Q: The target is a response regulator receiver domain-containing protein from Algoriphagus, possibly just one domain of it: MLEVTCFLIDDDLDDRESFEIGLKKVPIPIKYSSAQNGLEALDFLSSLNDKPQFIFLDLNMPILSGKECLPQIRQLAGYEKVPVIIYSTSSYKADIEDCQRLGATHFFTKAHSIKTLTETLTQLLSGEKLPFVLNSTNQ

The starting design is an 80-residue minibinder: SAYDALLAGYRNLPPDNPEAAYYTSDGILKALRRNIRILELSGEDPALEKRFEELDFLVHDAYSKYQRQYEEEKARAAAQ

Predicted complex (target, then binder):
């Protein structure tokens, strides 16, 4: 096992670019792919033989929101226990509680800096035991 | 400057229109984070980067407040 496979679902190009930049700075070999919306993501995930080891899922997406996408990911065969990390601008308590109930593994409020993003991803992908809410800056 | 424009956008968020304030503050956050990324990768102006980060915290606080208000308005409308 040489690479950690990560899959990002996010409709915002700037957020996908920032995530990839931060992810490439993690000192772990990583295979990265992304989708621009929930429907594209579900099609891709359902077709894979080798499932990603980590899925990152934005909440605020057109067509199929992250909260709508998450339970559908959990209903795909073989995805019952794949880590799904919510990756969202939101720090709204109801969103956090809803996502935990729906089967998210963590809730990662989007960092404003690449450094913070890379630090959090390094902890997560190295297998550190982390609280449900990541990057909970005083807001 | 870009900082002054984003600060003005923050100060002009419409408190009596949570939907507009929510979506506008989201747009301001995206612009702030683009500027922070550029400054962080260049490393050339840490003081300006810090000023953008401080504004980002303020705007994110407003975003969270307006998100909550907008979700509450949607819930009330759906209950009718």
């Amino acid at each position: 096992m040489l690479e950690v496979t990560c899959f990002l679902i996010d409709d915002d190009l700037d957020d996908r670019e920032s995530f990839e930049i931060g992810l490439k700075k993690v000192p772990i070999p990583i295979k990265y792919s992304s989708a621009q919306n929930g429907l594209e993501a579900l099609d891709f995930l359902s077709s894979l033989n080798d499932k990603p080891q980590f899925i990152f899922l934005d909440l605020n997406m057109p067509i199929l929101s992250g909260k709508e996408c998450l339970p559908q990911i959990r209903q795909l065969a073989g995805y019952e226990k794949v880590p799904v990390i919510i990756y969202s601008t939101s720090s709204y308590k109801a969103d956090i509680e809803d996502c935990q109930r729906l089967g998210a593994t963590h809730f990662f409020t989007k960092a404003h800096s690449i450094k913070t993003l890379t630090e959090t991803l390094t902890q997560l992908l190295s297998g550190e035991k982390l609280p449900f809410v990541l990057n909970s800056t005083n807001q | 400057s870009a900082y002054d424009a984003l600060l003005a956008g923050y100060r002009n968020l419409p408190p009596d229109n949570p939907e507009a304030a929510y979506y506008t503050s989201d747009g301001i956050l995206k612009a702030l984070r683009r500027n922070i990324r550029i400054l962080e990768l260049s490393g050339e102006d840490p003081a300006l980067e810090k000023r953008f980060e401080e504004l980002d915290f303020l705007v994110h606080d407003a975003y969270s407040k307006y998100q909550r208000q907008y979700e509450e308005e949607k819930a009330r409308a759906a209950a009718q």

Where do they meet?

A: The site spans the target's acidic Asp12, Asp14 and Asp15, its Thr89 to Tyr92 loop, and its Lys110 to Lys115 stretch. The binder's second and third helices face it. All structures and shifts in binding described here come from computation, not measurement.

Q: Each round alters the best design so far. What does Asp56Glu, in the binder's third helix, do?

A: Predicted affinity decreases sharply, and the change is dropped. Asp56 rests against the target's His112, whereas the glutamate variant cannot be placed reliably, so its contacts offer no explanation.

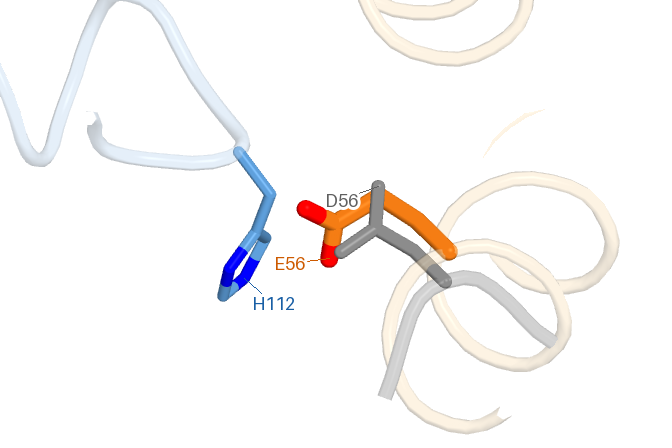
Asp56Glu, with the old side chain in gray, the new one in orange and the target's His112 in blue. In every panel, a dashed line is a polar contact in that particular model; the description keeps to bonds found in a majority of the models.

Q: What about Phe57His, next door?

A: It is predicted to bind better and is kept. Phenylalanine only grazes the target's Gln139, and histidine has no consistent partner in this model, so the contacts leave the gain unexplained.

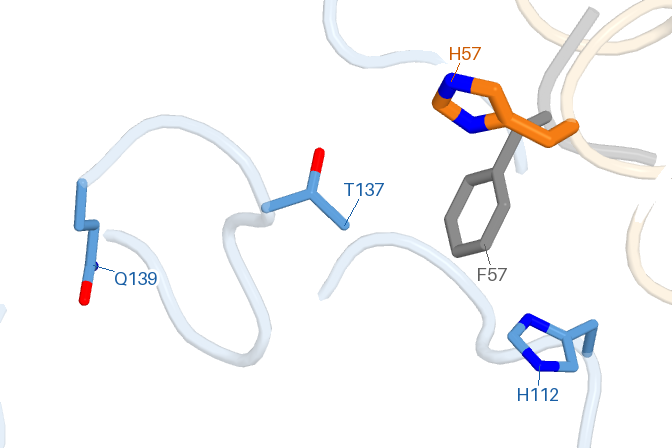
Phe57His with the target's His112, Thr137 and Gln139.

Q: And Arg33Lys, in the second helix?

A: That is predicted to be very damaging, so arginine stays. It hydrogen-bonds to the backbone of the target's Lys110 and lies against His112, while lysine yields no trustworthy bound arrangement. Positive charge alone seems insufficient; arginine's reach and flat, hydrogen-bonding tip may be needed.

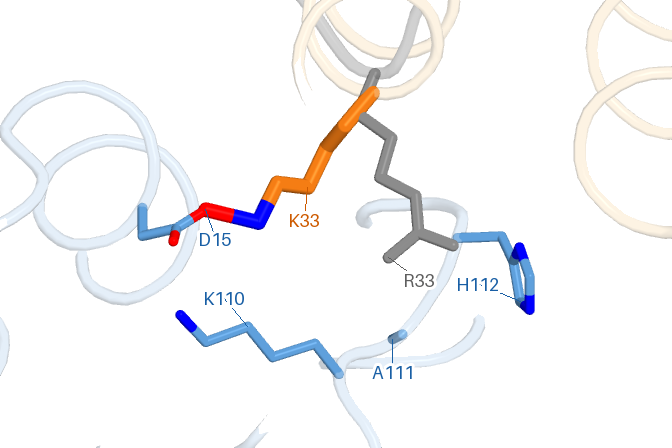
Arg33Lys with the target's Asp15, Lys110, Ala111 and His112.

Q: How does Ile36Met fare, a turn further along?

A: The modelled interaction gets weaker, and isoleucine remains. It sits against the target's His112, which methionine hardly reaches. The flexible chain probably supports that ring less well, even though the binder's Glu53 gains a hydrogen bond to it.

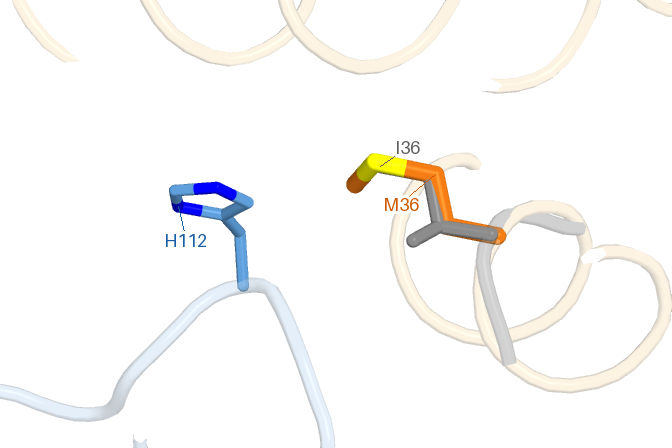
Ile36Met with the target's His112.

Q: Arg68Glu reverses a charge in the third helix. What follows?

A: Predicted affinity increases, and Glu68 is carried forward with His57. Both side chains lean on the target's Tyr92, so the contacts reveal no clear cause.

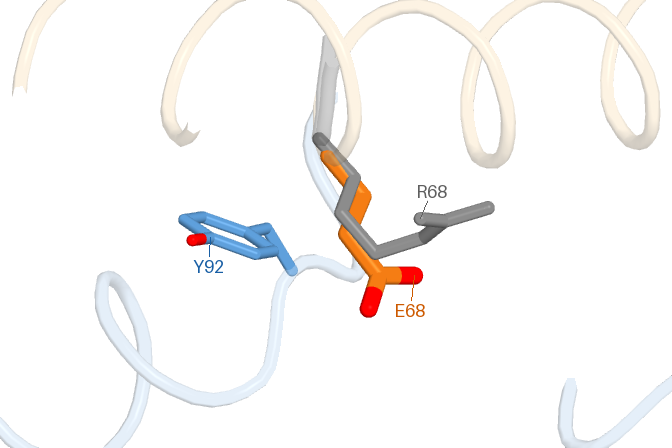
Arg68Glu with the target's Tyr92.

Q: What does Glu53Gln do, earlier in that helix?

A: It is predicted to bind far worse and is discarded. Either residue touches the target's His112. With shape nearly unchanged, the lost negative charge is a plausible cause.

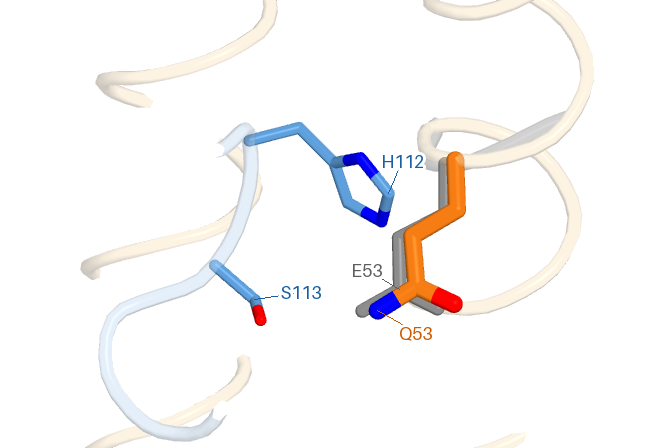
Glu53Gln with the target's His112 and Ser113.

Q: And Asp56Glu again, now alongside Phe57His + Arg68Glu?

A: The modelled interaction again gets much weaker, so aspartate stays. Glutamate retains contact with the target's His112, while the binder's Arg33 leaves the Lys110 backbone for a salt bridge to Asp15 and a hydrogen bond to Thr89. The longer chain may position its charge poorly.

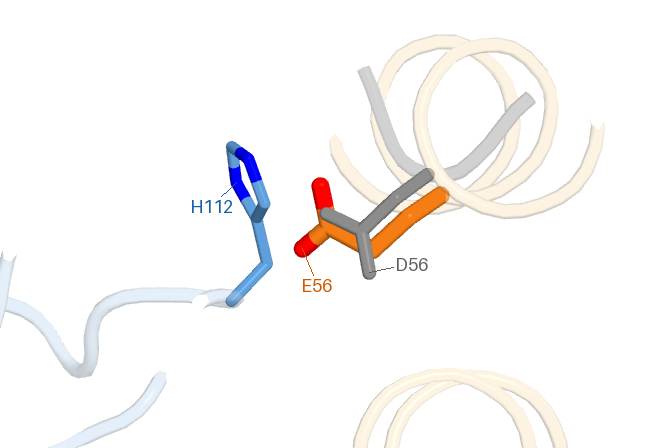
Asp56Glu with the target's His112.

Q: What about Asp56Tyr at the same position?

A: This is predicted to be advantageous and joins the best design so far. Tyrosine also meets the target's His112, perhaps favorably because it offers a broad aromatic face. The binder's Asp26 gains a hydrogen bond to the target's Asn60, while binder residues Lys30 and Arg37 lose salt bridges to Asp12 and Asp14, respectively. Arg33 switches partners just as it does with Glu56, so that switch alone cannot explain the gain.

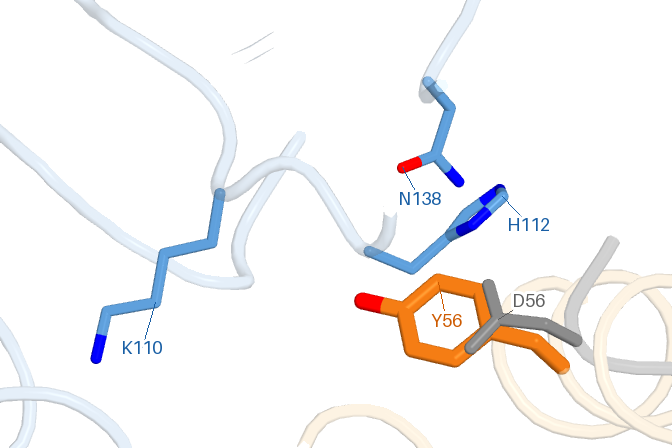
Asp56Tyr with the target's Lys110, His112 and Asn138.

Q: Does Glu68Asp, shortening that third-helix acid, matter?

A: Predicted affinity is about the same, and Glu68 stays. Aspartate keeps the contact with the target's Tyr92 and adds a hydrogen bond to it, without evident benefit.

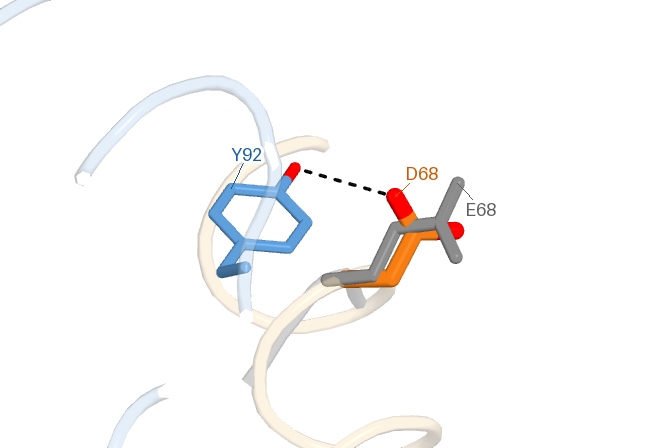
Glu68Asp with the target's Tyr92.

Q: What happens with Tyr63Thr, in the same helix?

A: The design is predicted to bind worse, so tyrosine is retained. Its ring covers the target's Thr89 and Ser90, whereas threonine, probably too short, makes no lasting contact. Thr89 also trades a hydrogen bond with the binder's Arg33 for one with Asp26.

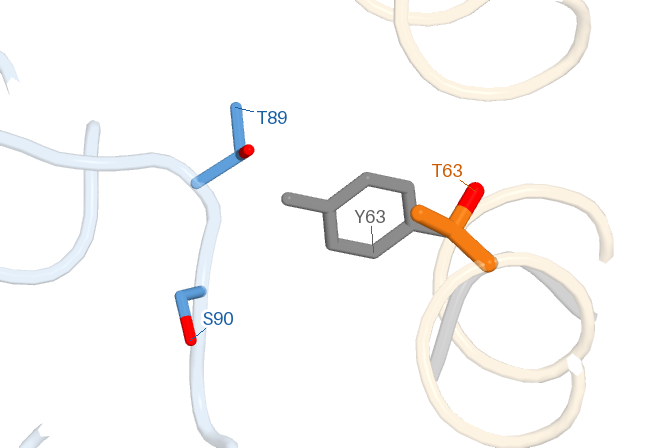
Tyr63Thr with the target's Thr89 and Ser90.

Q: And Leu29His, in the second helix?

A: Predicted affinity decreases, and leucine stays. Histidine presses against the target's Thr89, which leucine only brushes, but the surroundings shift. The binder's Arg33 loses contact with His112, and its His60 gives up hydrogen bonds to the Thr89 backbone and Asn138. These losses may outweigh new bonds from His60 to the target's Ser91 and from Tyr56 to the Lys110 backbone.

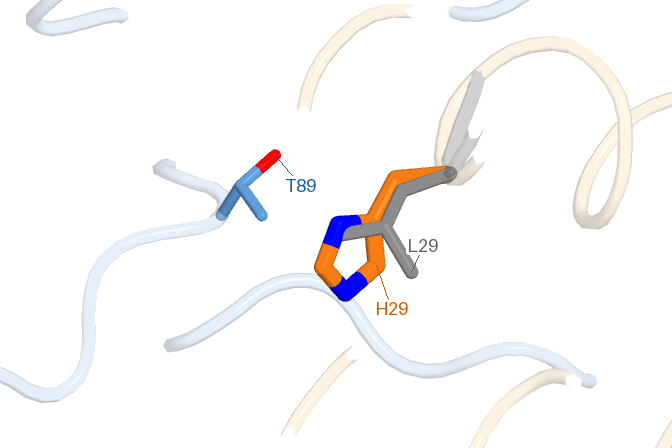
Leu29His with the target's Thr89.

Q: How about Asp26Glu, a turn earlier?

A: It is predicted to be tolerated, with no real gain, and is not adopted. Both acids hydrogen-bond to the target's Asn60, and glutamate's added packing there seems to count for little.

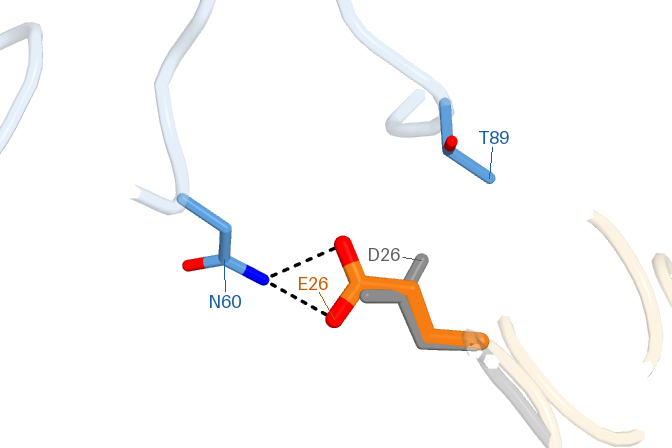
Asp26Glu with the target's Asn60 and Thr89.

Q: What does Glu53Tyr do in the third helix?

A: The modelled interaction gets weaker, so Glu53 remains. Tyrosine still touches the target's His112, but the binder's Arg33 no longer does, and its His60 stops resting on Asn138. As with glutamine, removing the negative charge may be costly.

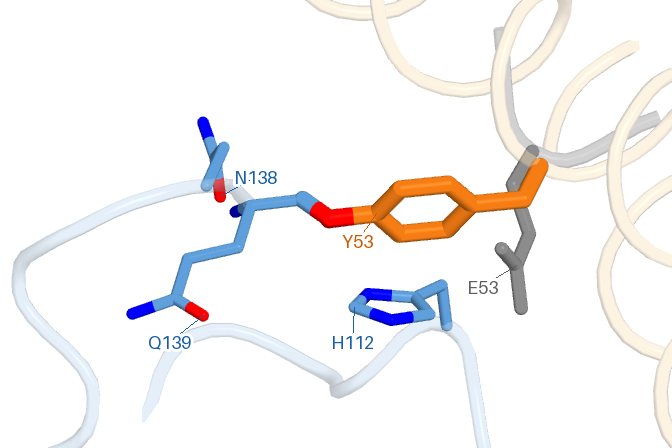
Glu53Tyr with the target's His112, Asn138 and Gln139.

Q: And Leu41Met, in the second helix?

A: Predicted binding hardly moves, and leucine is kept. Both lie against the target's Ile21, suggesting that either nonpolar chain suits this patch.

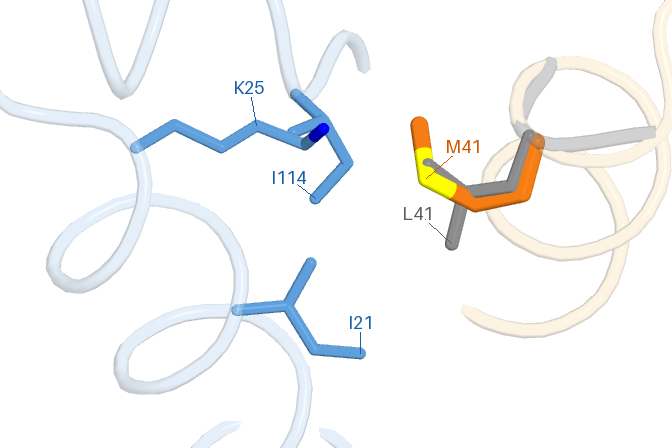
Leu41Met with the target's Ile21, Lys25 and Ile114.

Q: Tyr22Phe removes a hydroxyl early in that helix. With what result?

A: The modelled interaction is essentially unchanged, and Tyr22 stays. Either ring just skims the target's Asn60, so the hydroxyl appears to contribute little.

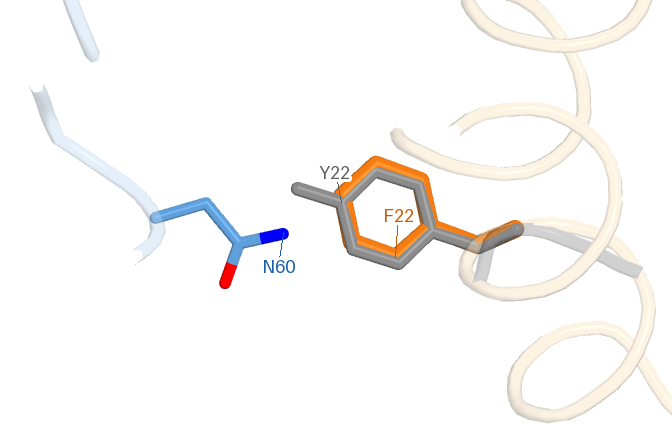
Tyr22Phe with the target's Asn60.

Q: What about Tyr56Gln, back in the third helix?

A: It is predicted to be severely damaging and is rejected. Glutamine still meets the target's His112, but the binder's Arg33 loses its contact there. The binder's Arg37 regains its salt bridge to Asp14, and its His57 engages Gln139, yet neither compensates. This supports the idea that the aromatic ring matters.

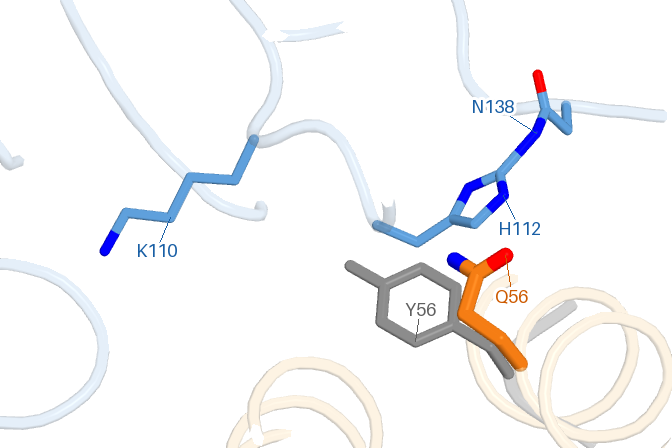
Tyr56Gln with the target's Lys110, His112 and Asn138.

Q: And Glu68Ala, further along?

A: Predicted affinity holds about level, so Glu68 stays. Even alanine touches the target's Tyr92. Since glutamate, aspartate and alanine fare alike, the earlier gain probably comes from removing arginine rather than adding an acid.

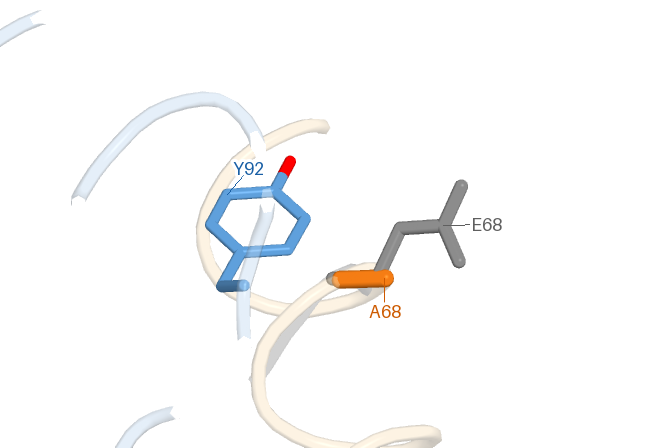
Glu68Ala with the target's Tyr92.

Q: What does Glu71Arg do, another turn along?

A: The reversal is predicted to be tolerated but no better, and is not kept. Arginine preserves the contact with the target's Tyr92 and forms a salt bridge to Asp95, but also approaches the target's positive Lys67. Attraction and repulsion may cancel.

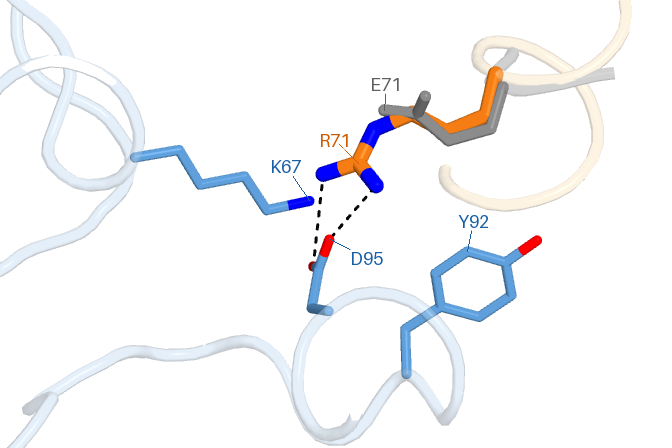
Glu71Arg with the target's Lys67, Tyr92 and Asp95.

Q: Which design comes out best overall?

A: The one carrying Asp56Tyr + Phe57His + Arg68Glu, which has a confidently modelled interface and is predicted to bind far better than the start: SAYDALLAGYRNLPPDNPEAAYYTSDGILKALRRNIRILELSGEDPALEKRFEELYHLVHDAYSKYQEQYEEEKARAAAQ

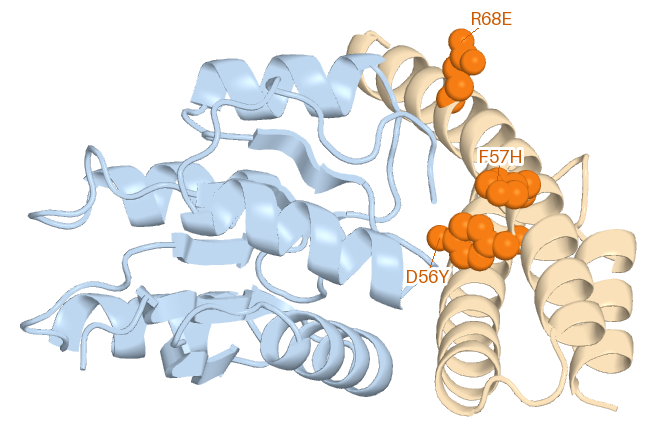
The whole final complex, with the target pale blue, the binder pale orange and the side chains that differ from the start as orange spheres.

Q: What does this target want from a binder?

A: The predictions favor surrounding the target's His112 with four binder side chains: arginine at 33, branched isoleucine at 36, negatively charged glutamate at 53 and aromatic tyrosine at 56. They also favor a large ring at 63, against the target's Thr89 and Ser90, and histidine over phenylalanine at 57, which touches the target's Asn138 in the final model.

Other binder contacts are modelled but untested by any change. Lys30, Arg34 and Arg37 face the acidic patch, Glu40 bonds to the backbone of the target's Ile114 and Lys115, and His60 and Gln67 bond to its Thr89 loop.

Binder positions 22, 26, 41 and 71 accept the alternatives tried, and 68 takes an acid or alanine. The predictions argue against arginine at 68, lysine at 33, methionine at 36, histidine at 29, a neutral residue at 53, glutamate or glutamine at 56, and threonine at 63. They give little reward for an extra contact on its own, particularly when it disturbs the packing around the target's His112.